Researcher: The target is a DUF3293 domain-containing protein from an Opitutae bacterium: MNREYFKTIFLIPKIPEFWPVEFAIITANNPMDVKLPDQENDLRNQKLFDKIRDKVFLNIVGSSPDRSHQEHSFALTCSIQEAIQIGEEFEQRAVFYVREGMLKLIECSSSKSQEMGSFEDRLLLG

The starting nanobody, numbered sequentially, is: EVQLLESGGGLVQPGGSLRLSCAASGRTSRIKRMAWFRQAPGKERELVSEIIFGGWKNYADSVKGRFTISRDNSKNTLYLQMNSLKPEDTAVYYCNAQANVQVRVFEYWGQGTLVTVSS

The predicted pose of the binder on its target:
Amino acid sequence: MNREYFKTIFLIPKIPEFWPVEFAIITANNPMDVKLPDQENDLRNQKLFDKIRDKVFLNIVGSSPDRSHQEHSFALTCSIQEAIQIGEEFEQRAVFYVREGMLKLIECSSSKSQEMGSFEDRLLLG
Amino acid sequence: EVQLLESGGGLVQPGGSLRLSCAASGRTSRIKRMAWFRQAPGKERELVSEIIFGGWKNYADSVKGRFTISRDNSKNTLYLQMNSLKPEDTAVYYCNAQANVQVRVFEYWGQGTLVTVSS
Repeated sequence: MNREYFKTIFLIPKIPEFWPVEFAIITANNPMDVKLPDQENDLRNQKLFDKIRDKVFLNIVGSSPDRSHQEHSFALTCSIQEAIQIGEEFEQRAVFYVREGMLKLIECSSSKSQEMGSFEDRLLLG
Repeated sequence: EVQLLESGGGLVQPGGSLRLSCAASGRTSRIKRMAWFRQAPGKERELVSEIIFGGWKNYADSVKGRFTISRDNSKNTLYLQMNSLKPEDTAVYYCNAQANVQVRVFEYWGQGTLVTVSS
């Protein structure tokens, strides 16, 4: 896996009133880590939104620590199997998953996961 | 609960320096980000500098090279060293801390300290 995944921080625009107990963080941006223009990434994320619009989710941004690279994403209540399935559909190498406050990176092609420590350490307002 | 107390503001001439301090007290073990913000009259509050996950430090473009953020963990104190001050740095400077308990986010603000850069 690209080592940049392990540096990821997560940005929220405002404090949400609730969080899912267990959730995936999924984006449709930059399929297979190929950087696309913002407009194309927005269209891809609109398709992801349309797929999940009736589910419980929050908007969240995956970001590099220096905030120079950001991907609009969704914190979505789902199972690990569903998260992998959505990630594959949107051509993502990996999805993030959070359970009991612990963050892991799941490679979609293999379903193998790697622990990333505490989600709370990486969660920032704004 | 976290309490933040800023000090170090004042009046300084252009080209001068000031060092701001922010003492954090209370339940500080869950603090995940500390930051300095500033607000000039008639303007929106803006992020000046932050220390985040992994010890990463970020700076607004307008202060890079002139301001240095640091943290003394033994004293739970955040510092902002401000060098080469300009009139446009005039603002109320606020200390900010974010504490997280799992996914629950708590944000704390100091009362602010005024920095005036003028001849």

Modeller: All structures and binding outcomes here are predictions from modelling, not measurements.

Researcher: What does K32V/Q102G do?

Modeller: Predicted affinity is higher, and this becomes the working design. In CDR1, Val32 gives up lysine's salt bridges to target Glu120 and Asp121 but still touches Asp121. In CDR3, Gly102 keeps glutamine's backbone hydrogen bond to Glu120, which needs no side chain. These contacts don't explain the gain.

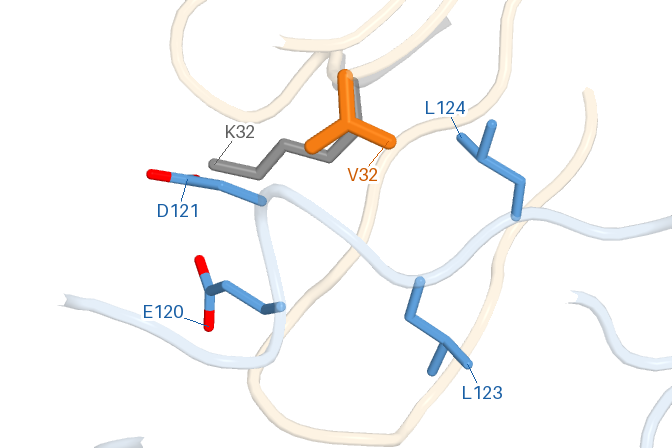
K32V beside target Glu120, Asp121, Leu123 and Leu124, with the old side chain gray, the new orange and the target blue. Dashes in these pictures mark polar contacts in a single prediction; a bond that most other predictions lack is treated as absent in the text.

Researcher: What about R30G/F53Y/N58H?

Modeller: The predicted effect is strongly negative. Gly30 loses arginine's salt bridge to target Glu120, and His58 loses asparagine's hydrogen bond to the target Pro65 backbone. In CDR2, Tyr53 keeps phenylalanine's contacts and adds a hydrogen bond to target Arg122, so the other replacements are likelier culprits.

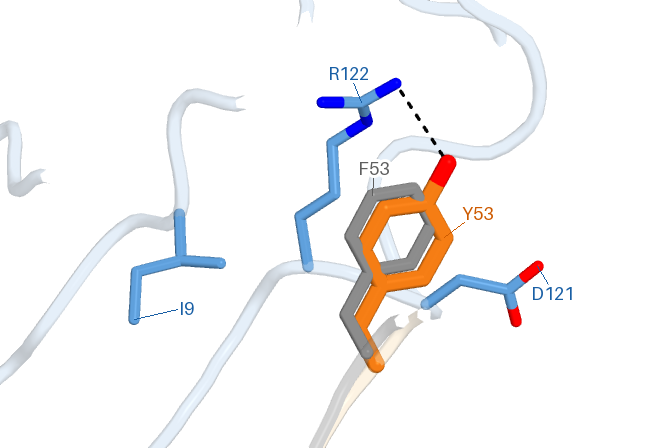
F53Y with target Ile9, Asp121 and Arg122.

Researcher: And R33K/E50Y/V103I?

Modeller: It is predicted to be very damaging, with no reliable placement on the target. In the working design, Arg33 hydrogen-bonds to the target Leu125 backbone, Glu50 pairs with target Arg67, and Val103 meets a hydrophobic patch. Tyrosine cannot supply that salt bridge, which may contribute.

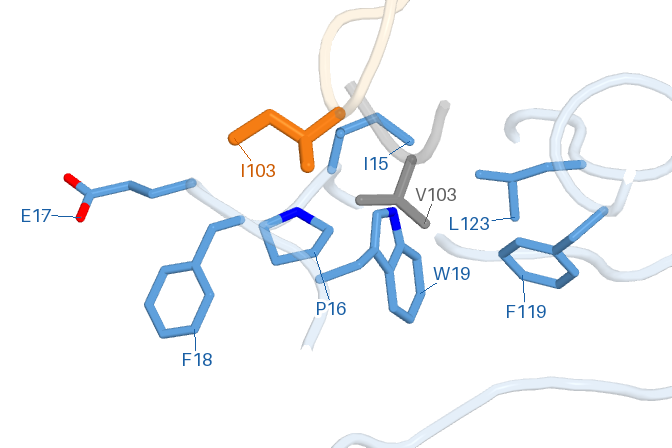
V103I near target Ile15, Trp19, Phe119 and Leu123.

Researcher: How does V32R/G102R/V103F fare?

Modeller: Predicted affinity is much lower, although Arg32 gains a salt bridge to target Asp121 and Arg102 keeps its backbone bond. Phe103 retains target Trp19 and Phe119 but loses Phe23. Binder Arg33 and Gln98 lose hydrogen bonds to the target's Leu125 and Leu123 backbone, suggesting that the added bulk shifts the loops.

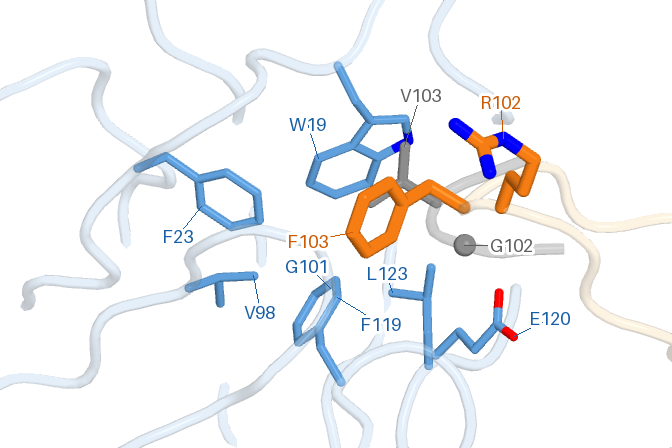
V103F and G102R near target Trp19, Phe23, Phe119 and Glu120.

Researcher: What happens with F53W/V103T?

Modeller: The pair is predicted to be tolerated, with about the same affinity, and is not carried forward. Trp53 keeps target Ile9, Asp121 and Arg122 and also reaches Lys7. The more polar Thr103 loses target Phe23. A gain and a loss may cancel, or both may be neutral.

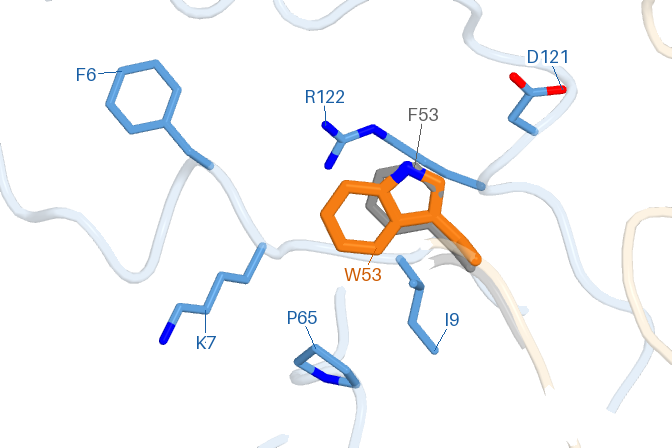
F53W with target Lys7, Ile9, Asp121 and Arg122.

Researcher: And F53I/G102S?

Modeller: This candidate is predicted to destabilize the complex. Ile53 touches only target Asp121, losing Ile9 and Arg122, while Ser102 preserves the backbone bond to target Glu120. A broad ring probably spans this surface better than a branched chain.

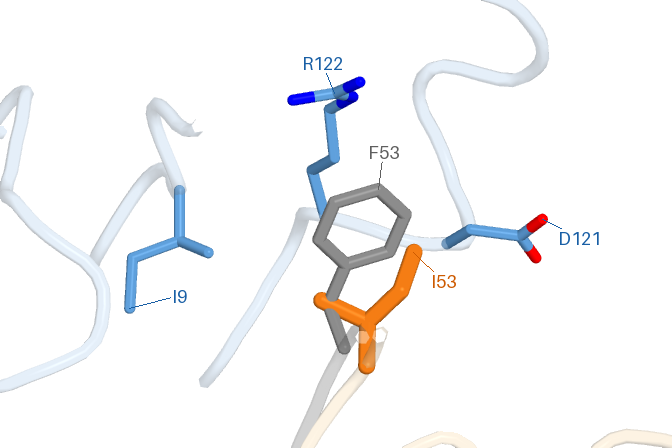
F53I with target Ile9, Asp121 and Arg122.

Researcher: Suppose the candidate is F53I/N100Y.

Modeller: The predicted effect is severely negative, and the binding mode becomes uncertain. Asn100 in CDR3 normally hydrogen-bonds to the backbone of target Glu120 and Leu123. Since Ile53 still allows a defined complex in the previous candidate, suspicion falls on replacing this compact amide with a ring.

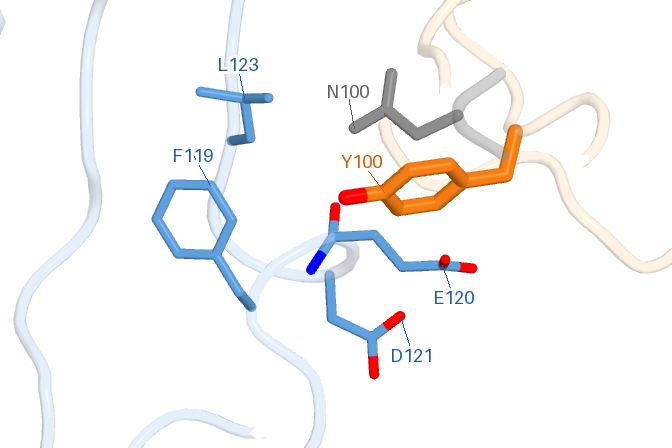
N100Y laid onto the earlier design's pose, near target Glu120 and Leu123.

Researcher: What of F53W/N100Y/V105D?

Modeller: It is predicted to be very harmful, and no trustworthy complex emerges. Trp53 is accommodated in an earlier candidate, so the likelier problems are removing Asn100's amide and putting a charge where Val105 meets hydrophobic target Ile15 and Leu123.

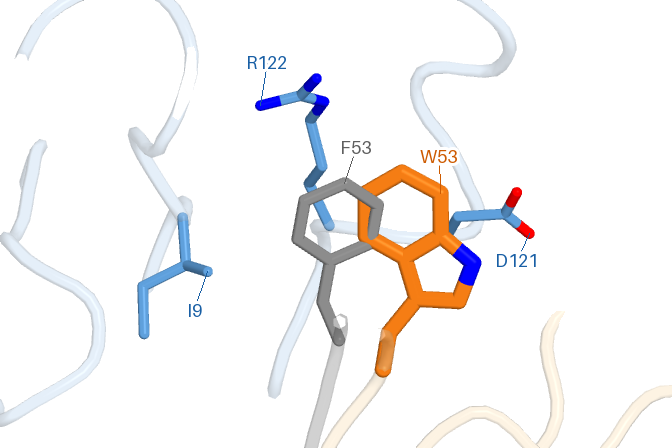
F53W laid onto the earlier design's pose, near target Ile9, Asp121 and Arg122.

Researcher: How about F53L/N58F/G102D?

Modeller: Predicted affinity is far lower. Leu53, like isoleucine, holds only target Asp121. Phe58 trades the hydrogen bond to target Pro65 for contact with Arg67. Asp102 keeps its backbone bond but brings a negative charge close to target Glu120. Each could contribute.

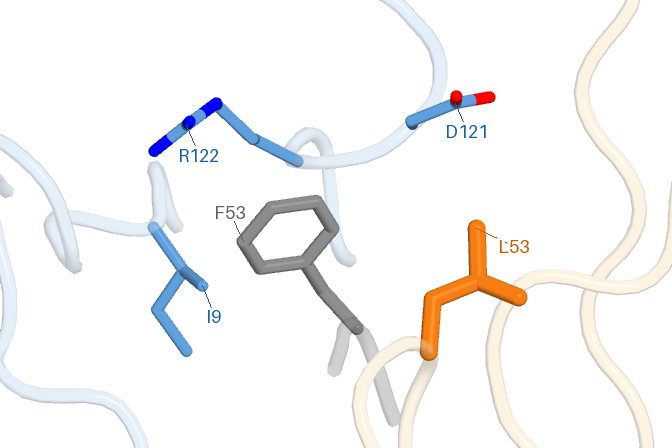
F53L with target Ile9, Asp121 and Arg122.

Researcher: And N58K/N100F?

Modeller: These are predicted to destabilize the complex severely, leaving its arrangement unresolved. Both asparagines bond to target backbone, Asn58 at Pro65 and Asn100 at Glu120 and Leu123. Lysine probably has the wrong reach, and phenylalanine's ring lacks an amide's donor and acceptor.

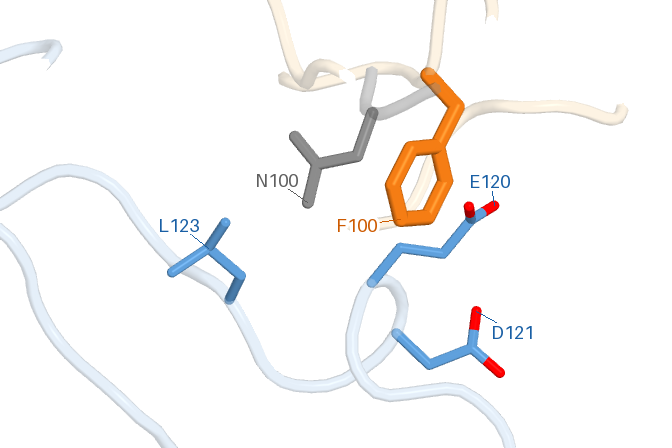
N100F laid onto the earlier design's pose, near target Glu120, Asp121 and Leu123.

Researcher: What does V103M/V105W do?

Modeller: The predicted effect is strongly negative, with no dependable docking. Val103 sits against target Trp19, Phe23 and Phe119, and Val105 against target Ile15 and Leu123. Both replacements remain hydrophobic, so size or shape may be the problem.

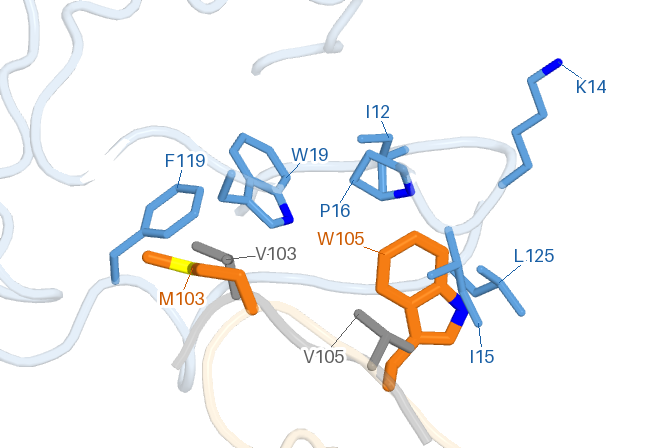
V105W and V103M near target Ile15, Trp19, Phe119 and Leu125.

Researcher: And R33T/F53G/N100D?

Modeller: Predicted affinity is much lower, and the nanobody's position is unclear. Thr33 probably falls short of the target Leu125 backbone, and Gly53 has no ring to cover target Ile9 and Arg122. Asp100 has asparagine's shape, but its carboxylate cannot donate hydrogen bonds.

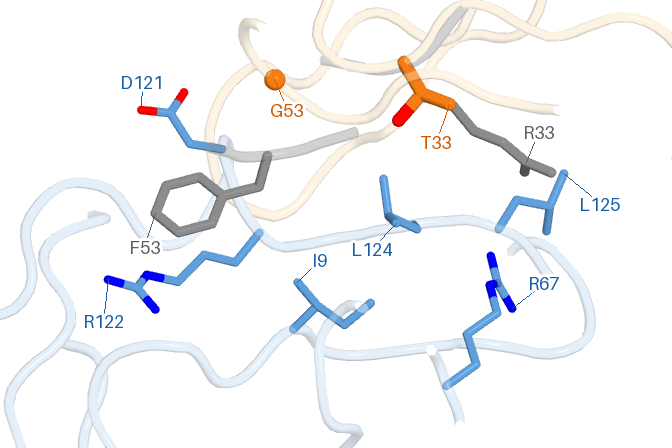
F53G and R33T laid onto the earlier design's pose, near target Ile9, Arg67, Arg122 and Leu125.

Researcher: How does F53Y/N58A/N100W fare?

Modeller: It is predicted to be highly damaging, without a credible bound arrangement. Tyr53 preserves the ring's contacts in an earlier candidate, so losing the Asn58 and Asn100 amides, which bond to target backbone, seems the better explanation.

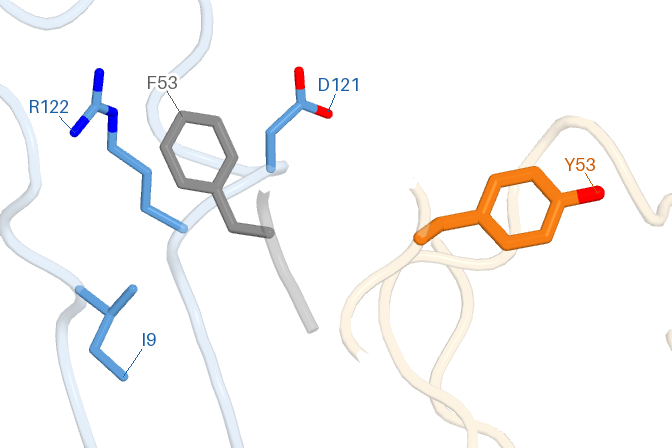
F53Y laid onto the earlier design's pose, near target Ile9, Asp121 and Arg122.

Researcher: What about V101N/V103Y?

Modeller: The predicted effect is sharply negative. Binder Val101 only grazes target Glu120, whereas Asn101 bonds to it through the backbone. Tyr103, however, keeps target Trp19 while losing Phe23 and Phe119. As with phenylalanine, a ring here may fit the patch poorly.

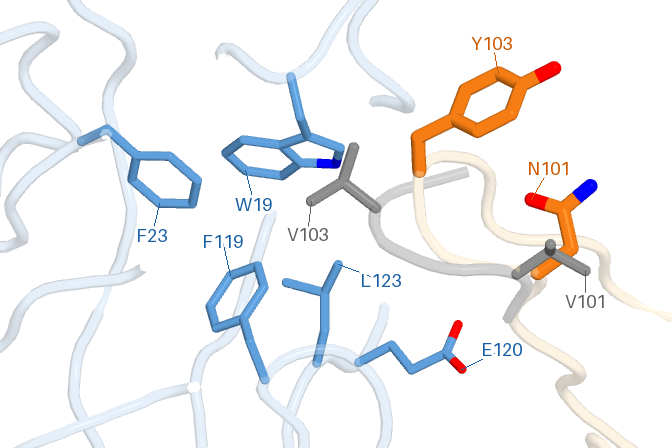
V103Y and V101N near target Trp19, Phe23, Phe119 and Glu120.

Researcher: And V32T/F53S/G102T?

Modeller: This set is predicted to be very harmful, and its contacts cannot be read reliably. Serine is probably too small to replace Phe53 across target Ile9, Asp121 and Arg122. The threonines, at sites facing target Asp121 and Glu120, cannot be judged separately.

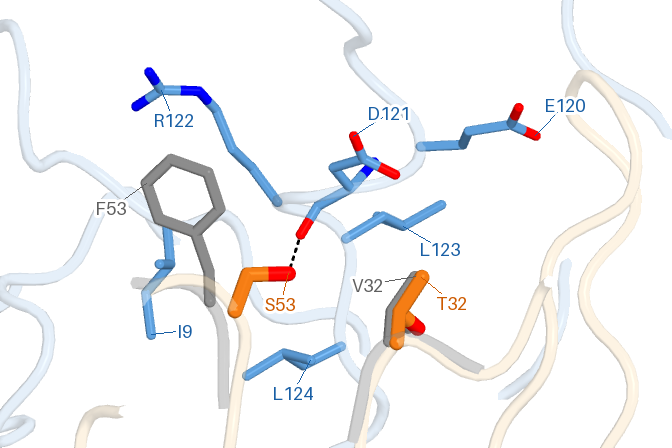
F53S and V32T near target Ile9, Asp121, Arg122 and Leu124.

Researcher: What happens with R30T/N100R?

Modeller: Predicted affinity is far lower, with no convincing fit. Thr30 cannot form arginine's salt bridge to target Glu120. Arg100 might seem suited to this acidic neighborhood, but asparagine bonds to the target's backbone, where geometry probably matters more than charge.

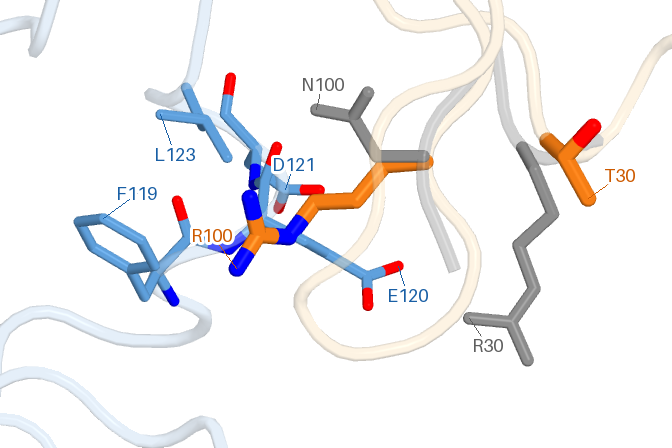
N100R and R30T laid onto the earlier design's pose, near target Glu120, Asp121 and Leu123.

Researcher: And F53W/V103L/E107Q?

Modeller: It is predicted to be advantageous and becomes the working design. Trp53 adds target Lys7 to phenylalanine's contacts, and binder Trp56 now touches Lys7 too. Leu103 holds target Trp19 and Phe119, though not Phe23, and Val105 loses target Leu123. Gln107 stays against target Leu125 without glutamate's charge. Since F53W/V103T brings no gain, Leu103's greater hydrophobicity or the neutral Gln107 may matter, but neither is isolated.

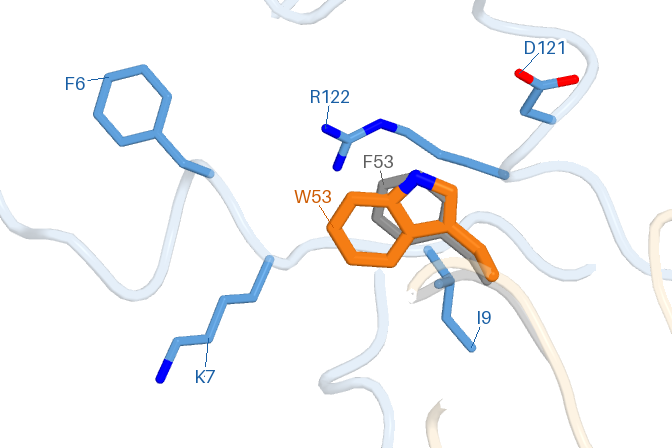
F53W with target Phe6, Lys7, Ile9, Asp121 and Arg122.

Researcher: Which design is best overall?

Modeller: The one carrying K32V/F53W/Q102G/V103L/E107Q, with a confidently modelled interface and higher predicted affinity than the start: EVQLLESGGGLVQPGGSLRLSCAASGRTSRIVRMAWFRQAPGKERELVSEIIWGGWKNYADSVKGRFTISRDNSKNTLYLQMNSLKPEDTAVYYCNAQANVGLRVFQYWGQGTLVTVSS

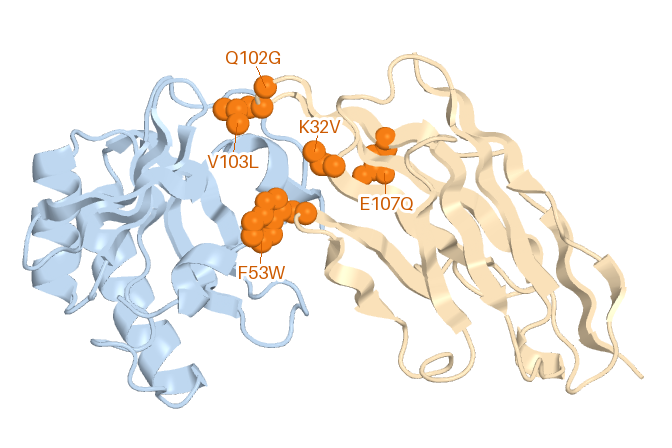
The final complex, with the target pale blue, the binder pale orange and side chains that differ from the start as orange spheres.

Researcher: What does this target want from a binder?

Modeller: The predictions favor compact amides that bond to its backbone: Gln98 to target Leu123 and Leu125, Asn100 to Glu120 and Leu123, and Asn58 to Pro65. They favor keeping the salt bridges from Arg30 to target Glu120 and from Glu50 to target Arg67, along with Arg33 against target Leu124.

Binder position 53 suits a broad aromatic over target Ile9, Asp121 and Arg122. Positions 103 and 105 suit modest aliphatic side chains, facing target Trp19 and Phe119, and Ile15, respectively. Valine at 32, glycine at 102 and glutamine at 107 fit the best design.

The predictions argue against replacing Asn58 or Asn100, losing the ring at 53, putting rings at 103, bulk or charge at 105, or charge at 102. Every candidate combines replacements, so these preferences for single positions remain inferences.